The target is a barstar (barnase inhibitor) domain-containing protein from Bacillota.

Target sequence: MSEEIKNIIQYITNKDLVSIKMKLKSNDKIHIVELDGTYIKSWEDYICEIQNRFKFPTSCLDSVDRYLDWMRDLEWLDKEEFVLIINHFNDFCNDNPKIKEEIISDYENVILPFWQDEVKNVVVDGKAKHFLVYLVG

Starting minibinder sequence: FSLAEIRRDAKKIKEMFDKKEELFKQGKSGTAEYSKAFFEYLKEKHKLKAKYGKAFLEALMEAFQ

Predicted structure:
């Protein structure tokens, strides 16, 4: 029986993260992006980190739409699963709670659902992929 | 398949992406026309990845440079 893909955001402890990272390091088909929330204060900080860590072909500083398009593409990574870890999530965009909420909402409503379901409907022979988000705090 | 063939097709995919970007520059983000352009780009990219494999991914990144 195939396992159903369920892409959700999980709020976890540092202790939980240790176990999760040990399992992730054993699989070279997973692209792992780990951010430090203490260094990300603004949209610009976030986008600069994301475009570098996901290796976007072009910059997204001027376009939220291009950011969302690249996050729903990722083919250049040649990976089967994606994991985002945000360490120190309480500090992440701490001075910009509206931006913090918008980033998380876009994962919940756009990025994660695309990889869970929509990709199968809009791409011929498209395969759903795990996209896991861990907010550590 | 030859590298020249793969690179030519990767440039066609880049051209489809550029068409989507032109819609963004025209202020058409969030329209059905924009979404269609994006999904057509994804469809064709997936077809070419299936046809050429890893060599296509390399050529596609070249086309975006």
């Amino acid at each position: 029986m195939s396992e159903e893909i369920k892409n959700i955001i999980q709020y976890i402890t540092n202790k939980d993260l240790v176990s999760i990272k040990m399992k992730l390091k054993s699989n070279d088909k997973i692209h792992i992006v780990e951010l430090d929330g203490t260094y990300i204060k603004s949209w610009e900080d976030y986008i600069c980190e994301i475009q570098n860590r996901f290796k976007f072909p072009t910059s997204c500083l001027d376009s939220v739409d291009r950011y969302l398009d690249w996050m729903r593409d990722l083919e250049w990574l040649d990976k089967e699963e994606f994991v985002l870890i945000i360490n120190h999530f309480n500090d992440f965009c701490n001075d910009n709670p509206k931006i913090k909420e918008e980033i998380i909402s876009d994962y919940e409503n756009v990025i994660l659902p695309f990889w869970q379901d929509e990709v199968k409907n809009v791409v011929v022979d498209g395969k759903a992929k795990h996209f896991l988000v861990y907010l550590v705090g | 398949f030859s590298l020249a063939e793969i690179r030519r097709d990767a440039k066609k995919i880049k051209e489809m992406f550029d068409k989507k970007e032109e819609l963004f520059k025209q202020g058409k983000s969030g329209t059905a026309e924009y979404s269609k352009a994006f999904f057509e780009y994804l469809k064709e990219k997936h077809k070419l990845k299936a046809k050429y494999g890893k060599a296509f991914l390399e050529a596609l990144m070249e086309a975006f440079q």

All structures and binding outcomes here are computational predictions, and none has been measured.

## Trial 1

What happens when the starting binder takes S29T in a loop and Y34K in helix 2?

Result: Predicted affinity rises, and this design becomes the current lead. Binder Y34 packed against target D69 and hydrogen-bonded to it, whereas K34 lies against target D65 and forms a salt bridge. T29 loses the serine's hydrogen bond to D65. A positive charge plausibly suits this acidic patch, though the two edits are not tested apart.

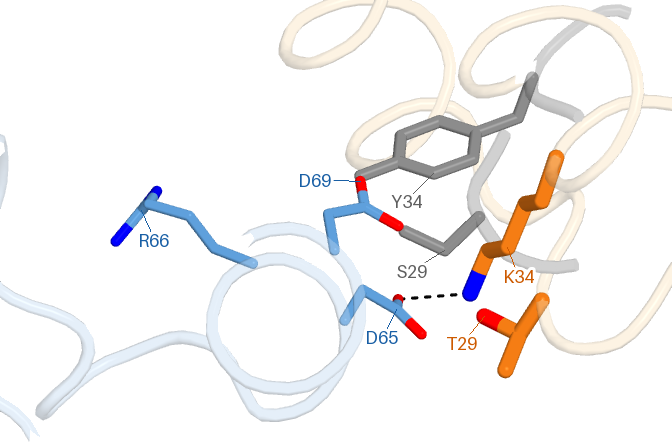
Y34K and S29T near target D65, R66 and D69, with old side chains gray, new ones orange and target residues blue. The close-ups each come from a single predicted structure, whose polar contacts are dashed; some don't hold up in repeat predictions, and the text doesn't count them.

## Trial 2

How does the current lead respond to F39V and L42I, both in helix 2?

Result: It ranks far worse, so neither edit is kept. The ring of binder F39 spans target F114, E118 and V122, but valine reaches only V122. Binder I42 stays against target D73 while trading F114 and V122 for V123. Both new residues are hydrophobic, which suggests that this patch also demands reach and shape.

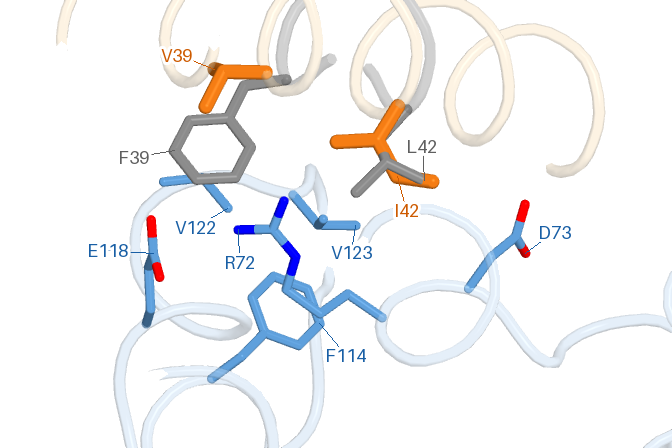
L42I and F39V beside target D73, F114, E118, V122 and V123.

## Trial 3

What do F17Y in helix 1 and K45G in helix 2 do together?

Result: They are predicted to weaken binding greatly and are dropped. Binder Y17 still rests on target W70 and gains hydrogen bonds to T58 and R66. Glycine, however, gives up the lysine's salt bridges to target D73 and E75, and it generally makes helices less stable. Either edit could contribute to the decline.

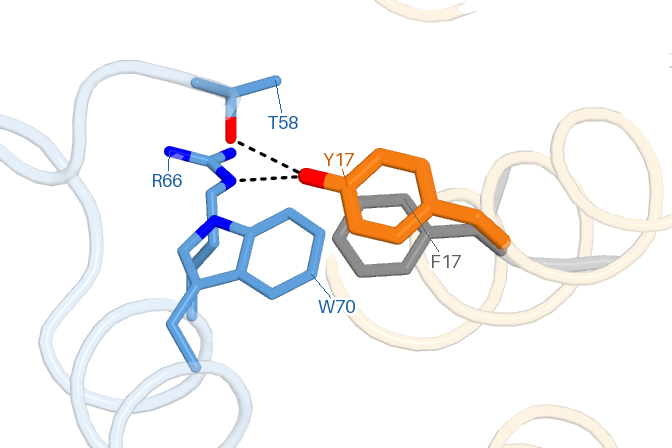
F17Y with target T58, R66 and W70.

## Trial 4

What if F17Y comes instead with F24L in helix 1, plus F39V and K49A in helix 2?

Result: This variant ranks far worse and is set aside. It cannot be placed reliably on the target, so its contacts are unknown. In the current lead, binder F39 covers the target's F114 patch and binder K49 pairs with target E75, so losing both hydrophobic contact and a charge pair is a possible cause.

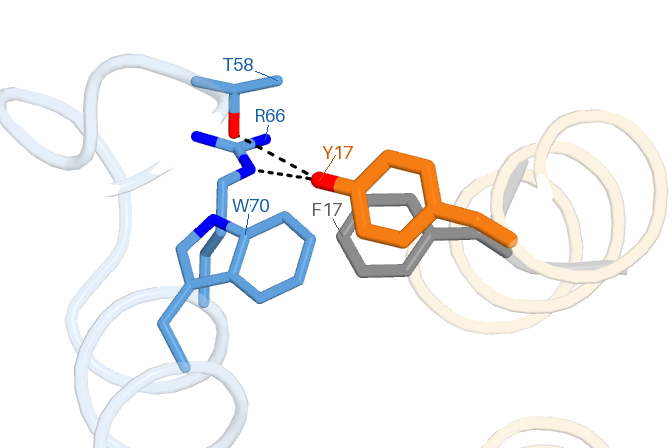
F17Y, one of this trial's edits, near target T58, R66 and W70.

## Trial 5

How do F17Y and F24L fare alongside H46Y in helix 2 and L57I in helix 3?

Result: The combination is predicted to strengthen binding and becomes the current lead. Binder Y17 keeps target W70 and now lies against D69, with a hydrogen bond that phenylalanine cannot make. Binder I57 adds target W76 to its contact with E75. Binder Y46 stays on target V123 without the histidine's hydrogen bond to the V124 backbone, and binder L24 loses touch with target D65.

No single edit can claim the gain, but F17Y and F24L are evidently tolerated in this company.

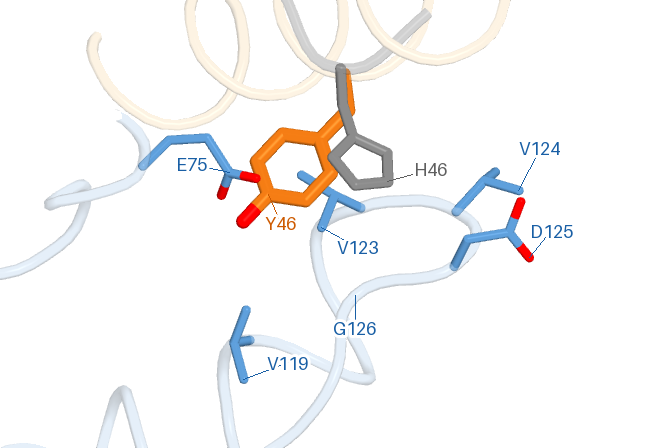
H46Y among target E75, V119, V123 and V124.

## Trial 6

What follows from F38Y and Y41V in helix 2, with K54S and M61F in helix 3?

Result: Predicted affinity falls sharply, no dependable complex emerges, and the current lead stands. There, binder F38 lies against target D69 and R72, binder M61 against target P57 and W76, and binder K54 pairs with target D78. Binder Y41 only grazes the target. Crowding by the larger side chains or the lost charge pair could be responsible.

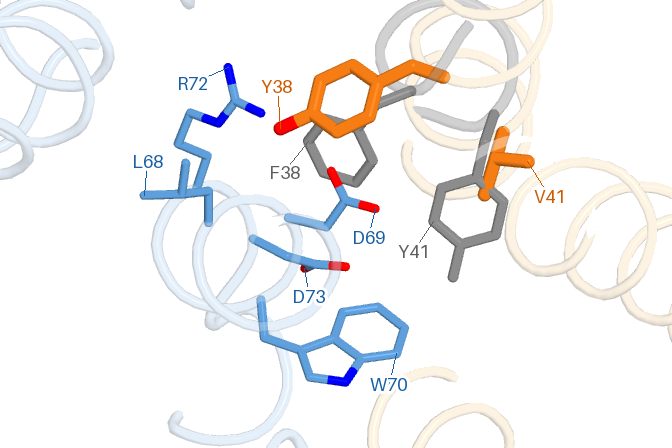
F38Y and Y41V overlaid on the current lead's pose, near target D69, W70, R72 and D73.

## Trial 7

What is the effect of replacing two helix 2 lysines through K45G and K49V?

Result: The design ranks far worse and is discarded, with no clear binding position. Binder K45 and K49 formed salt bridges with target D73 and E75, respectively. Neither replacement can complement those acids, and both favor a helix less than lysine does, which may add to the cost.

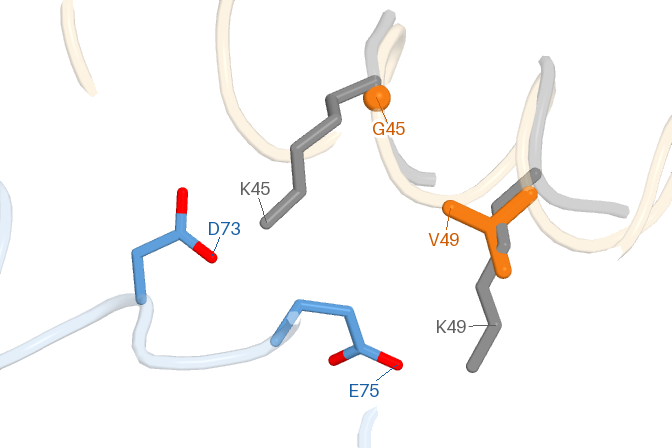
K45G and K49V laid onto the current lead's pose, opposite target D73 and E75.

## Trial 8

Where do F38Y, F39M and L42M in helix 2, with F64L in helix 3, take the design?

Result: They bring a large fall in predicted affinity, and none is retained. Binder Y38 gains a hydrogen bond to the backbone of target D69 but leaves R72. Neither new methionine holds target F114, and binder L64 keeps target P57 and W70 while losing T58. Packing thins at several sites, probably by more than a hydrogen bond can repay.

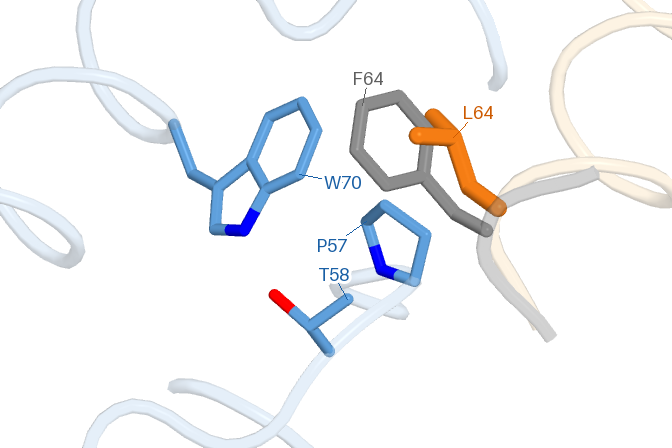
F64L next to target P57, T58 and W70.

## Trial 9

What comes of the helix 1 edits R8E and K19A?

Result: Predicted affinity is essentially unchanged, and the current lead stays. Neither position makes a lasting contact with the target before or after. The binder loses positive charge at no evident cost, which suggests that a charge's location matters more than the total.

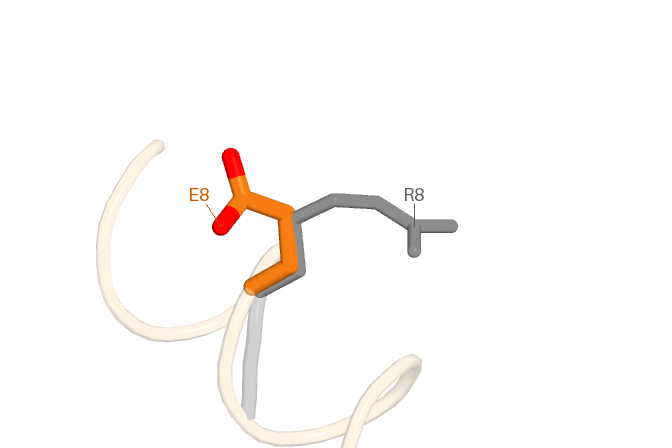
R8E, with no target residue close enough to be drawn.

## Trial 10

How does the binder take E21Y, F38N, K54S and F64H, spread over all three helices?

Result: It ranks far worse, its placement becomes uncertain, and the edits are dropped. Binder E21 and K54 had paired with target R66 and D78, respectively. Binder F38 had covered target D69 and R72, and binder F64 target P57, T58 and W70. Smaller, more polar residues are plausibly poor substitutes for those rings, although the lost charges may matter too.

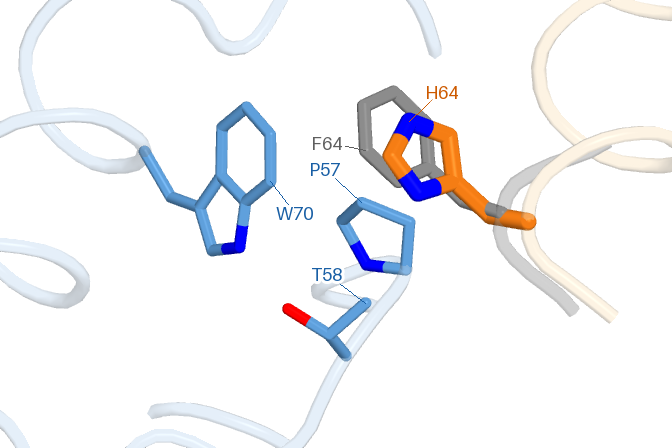
F64H superimposed on the current lead's pose, by target P57, T58 and W70.

## Trial 11

What happens with two aspartates in helix 1, E21D and K25D?

Result: The pair is predicted to weaken binding and is not adopted. Binder D21 preserves the salt bridge to target R66 and no longer sits near the like charge of D69, while binder D25 only brushes R66. Elsewhere, binder S35 loses its hydrogen bond to target R72 and binder Y41 gains one to target D73. These mixed changes do not clearly explain the decline.

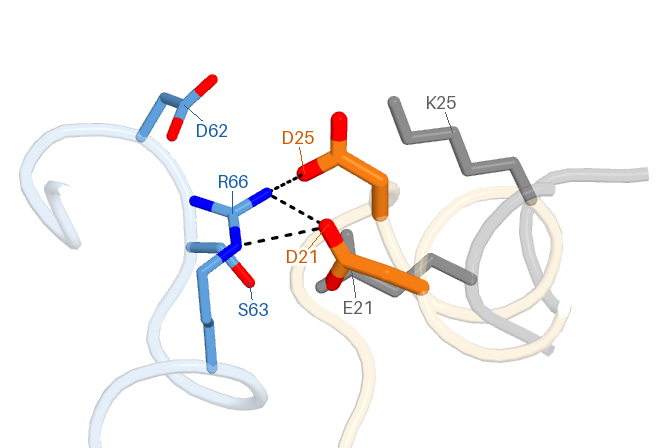
E21D and K25D near target D62, S63 and R66.

## Trial 12

What does K20R in helix 1 do when joined by F38L, Y41P and K49R in helix 2?

Result: Predicted affinity drops steeply, leaving no trustworthy bound structure, and the current lead is kept. The arginines retain the charge with which binder K20 and K49 engaged target D69 and E75. Proline is a likelier suspect because it disrupts helices, and this one carries much of the interface. Removing the binder's F38 ring could also contribute.

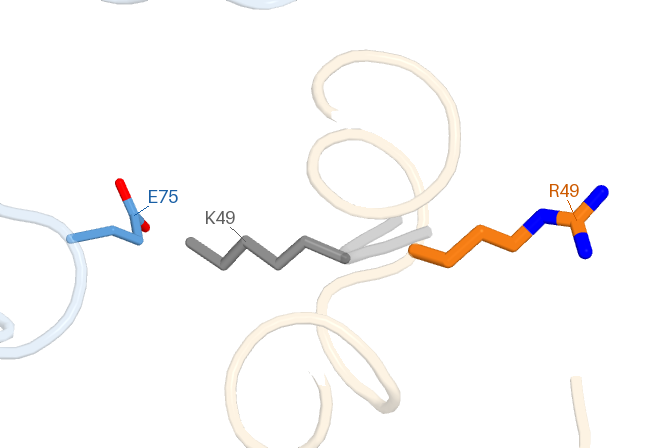
K49R placed on the current lead's pose, facing target E75.

## Trial 13

How do the polar edits F39D in helix 2 and I57T in helix 3 perform?

Result: The variant ranks worse and is left behind. Binder T57 keeps target E75 and W76 and adds a hydrogen bond to E75. Binder D39 holds only target V122, giving up F114 and E118. A short acid seems ill suited to a partly hydrophobic patch that already carries a negative charge, though its effect is not isolated.

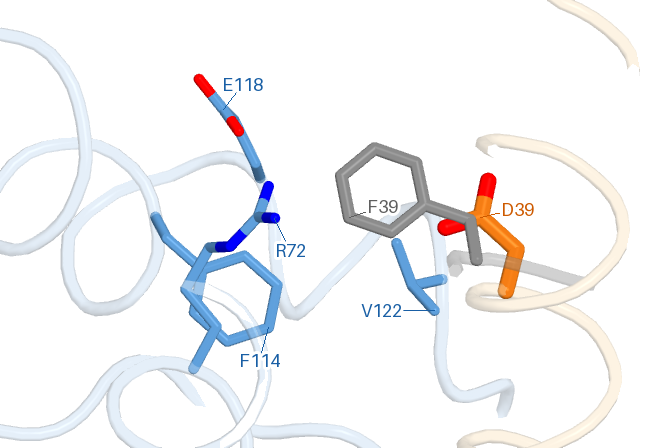
F39D with target R72, F114, E118 and V122.

## Trial 14

What is the outcome of E21D in helix 1, S35W and K43M in helix 2, and M61I in helix 3?

Result: They are predicted to weaken binding severely and are rejected. The variant has no reliable docked arrangement to inspect. Binder S35 had hydrogen-bonded to target R72, where a bulky tryptophan may not fit. The other edits alter residues that met target R66, V122, P57 and W76, so the cause remains open.

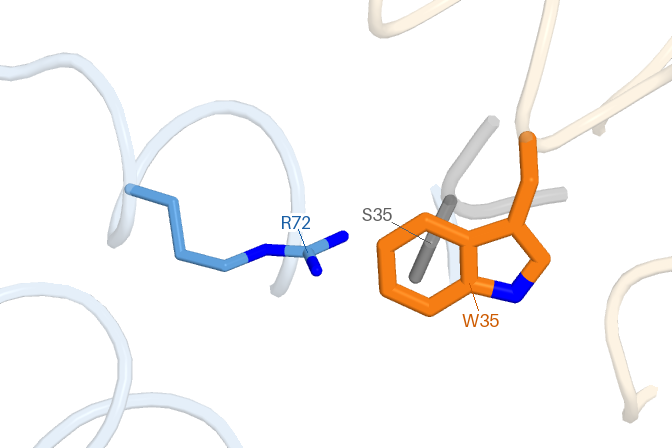
S35W overlaid on the current lead's pose, beside target R72.

## Trial 15

What if K45G in helix 2 is paired with L60F in helix 3?

Result: The design ranks about the same and does not replace the current lead. Glycine forfeits the salt bridge to target D73. Binder F60, however, reaches target P57, W70 and W76, where leucine made no consistent contact. The new aromatic packing may offset the loss, or binder K45 may matter less than trials 3 and 7 suggest.

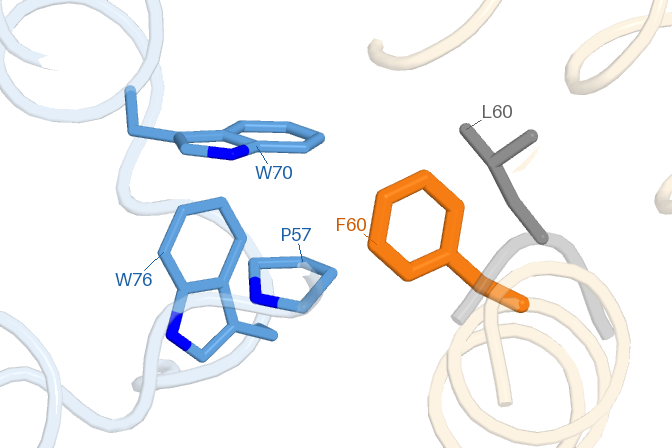
L60F among target P57, W70 and W76.

## Trial 16

How does the design respond to K25D in helix 1 with K49V in helix 2?

Result: Predicted affinity falls a long way, so both lysines stay. Binder position 25 has no stable target contact in either form, while binder V49 merely skims target E75, the lysine's salt bridge partner. Losing that bridge is the most direct explanation, but K25D also adds negative charge to a binder facing an acidic surface.

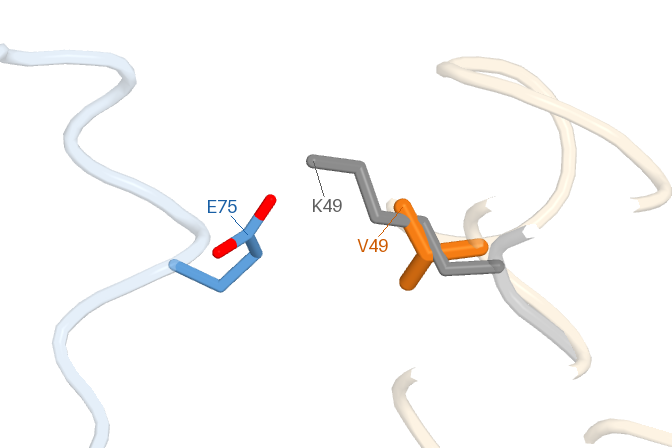
K49V opposite target E75.

## Trial 17

What do K20M in helix 1 and F39L in helix 2 change?

Result: The variant ranks far worse and is not carried forward. Uncharged binder M20 loses the salt bridge to target D69. Binder L39 touches only target V122, just as valine, methionine and aspartate did there. The pattern suggests that the phenylalanine ring supplies the reach to target F114 and E118, although the lost bridge may share the blame.

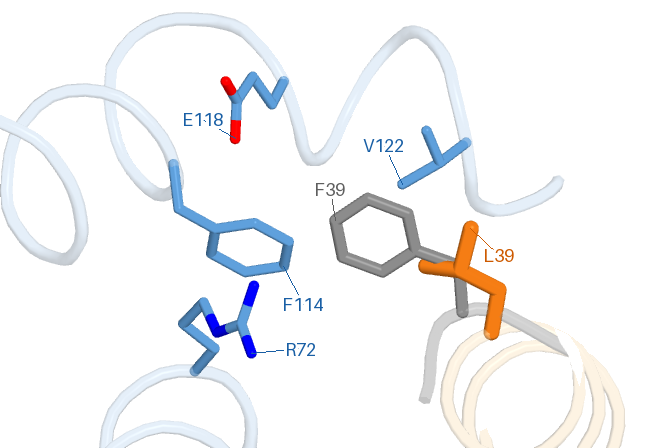
F39L near target R72, F114, E118 and V122.

## Trial 18

What happens with K34H and K43N in helix 2, plus K54Y and I57R in helix 3?

Result: Binding is predicted to weaken greatly, and the current lead remains. Binder H34 hydrogen-bonds to target D69, and binder N43 to the target backbone at V122 and V124. Yet the replaced lysines' salt bridges to target D65 and D78 are gone, and binder R57 abandons target E75 and W76. The added hydrogen bonds apparently cannot make up for these losses.

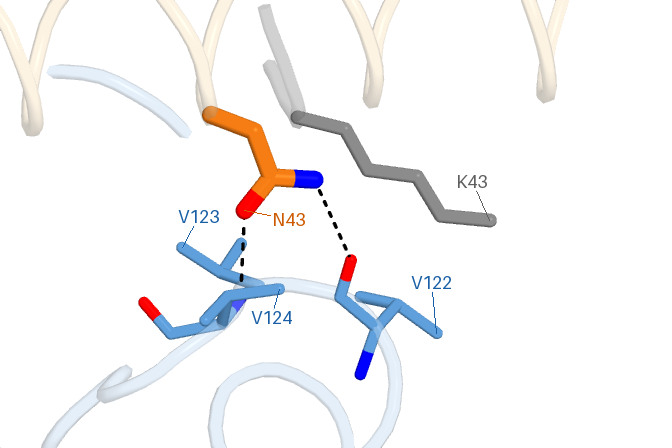
K43N alongside target V122, V123 and V124.

## Trial 19

How does the reversal Y17F in helix 1 fare with K34E, F38I and F39L in helix 2?

Result: It ranks far worse and is dropped, with no convincing fit to the target. Binder F17 lacks the hydroxyl that bonded to target D69, and K34E puts an acid where lysine paired with target D65. Charge repulsion and the loss of both neighboring rings on helix 2 are plausible causes that this trial cannot separate.

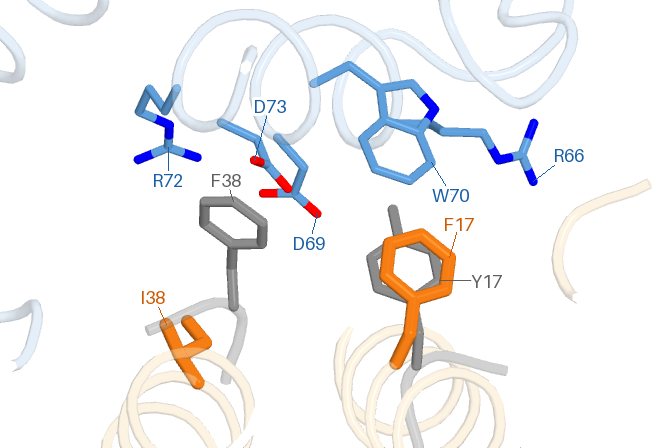
Y17F and F38I laid onto the current lead's pose, near target R66, D69, W70 and R72.

## What the target favors

The best design overall comes from trial 5. It carries F17Y, F24L, S29T, Y34K, H46Y and L57I, and is predicted to bind more strongly than the starting binder.

Final sequence: FSLAEIRRDAKKIKEMYDKKEELLKQGKTGTAEKSKAFFEYLKEKYKLKAKYGKAFIEALMEAFQ

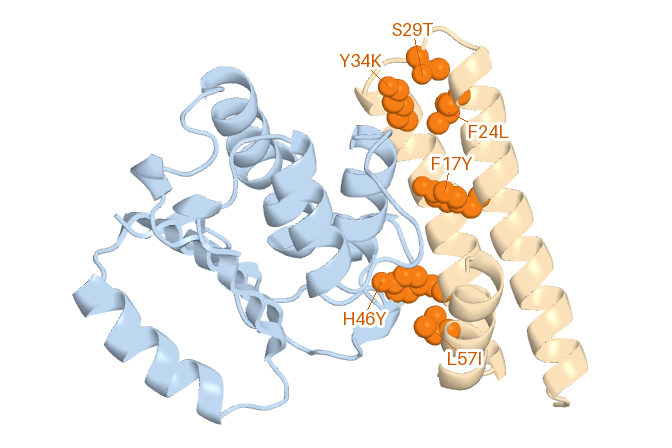
The final complex, with the target pale blue, the binder pale orange and side chains that differ from the start as orange spheres.

The predictions favor a binder that covers two hydrophobic patches. Binder F39, L42, K43 and Y46 meet the target region around F114, V122 and V123, with phenylalanine reaching furthest of the residues tried at 39. Binder Y17, I57, M61 and F64 supply aromatic or hydrophobic side chains around target P57, W70 and W76. Between the patches, phenylalanine is favored at binder position 38, against target D69 and R72.

They also favor well-placed charges. Binder lysines 20, 34, 49 and 54 pair with target D69, D65, E75 and D78, respectively, while binder E21 meets target R66 and the small, polar binder S35 meets target R72. Binder K45 pairs with target D73, but can be given up at little predicted cost when L60F is present.

Because edits came in groups, these preferences are inferences. The predictions argue against shrinking the interface phenylalanines, removing or reversing paired charges without compensation, placing proline in helix 2, and trading packing or salt bridges for extra hydrogen bonds.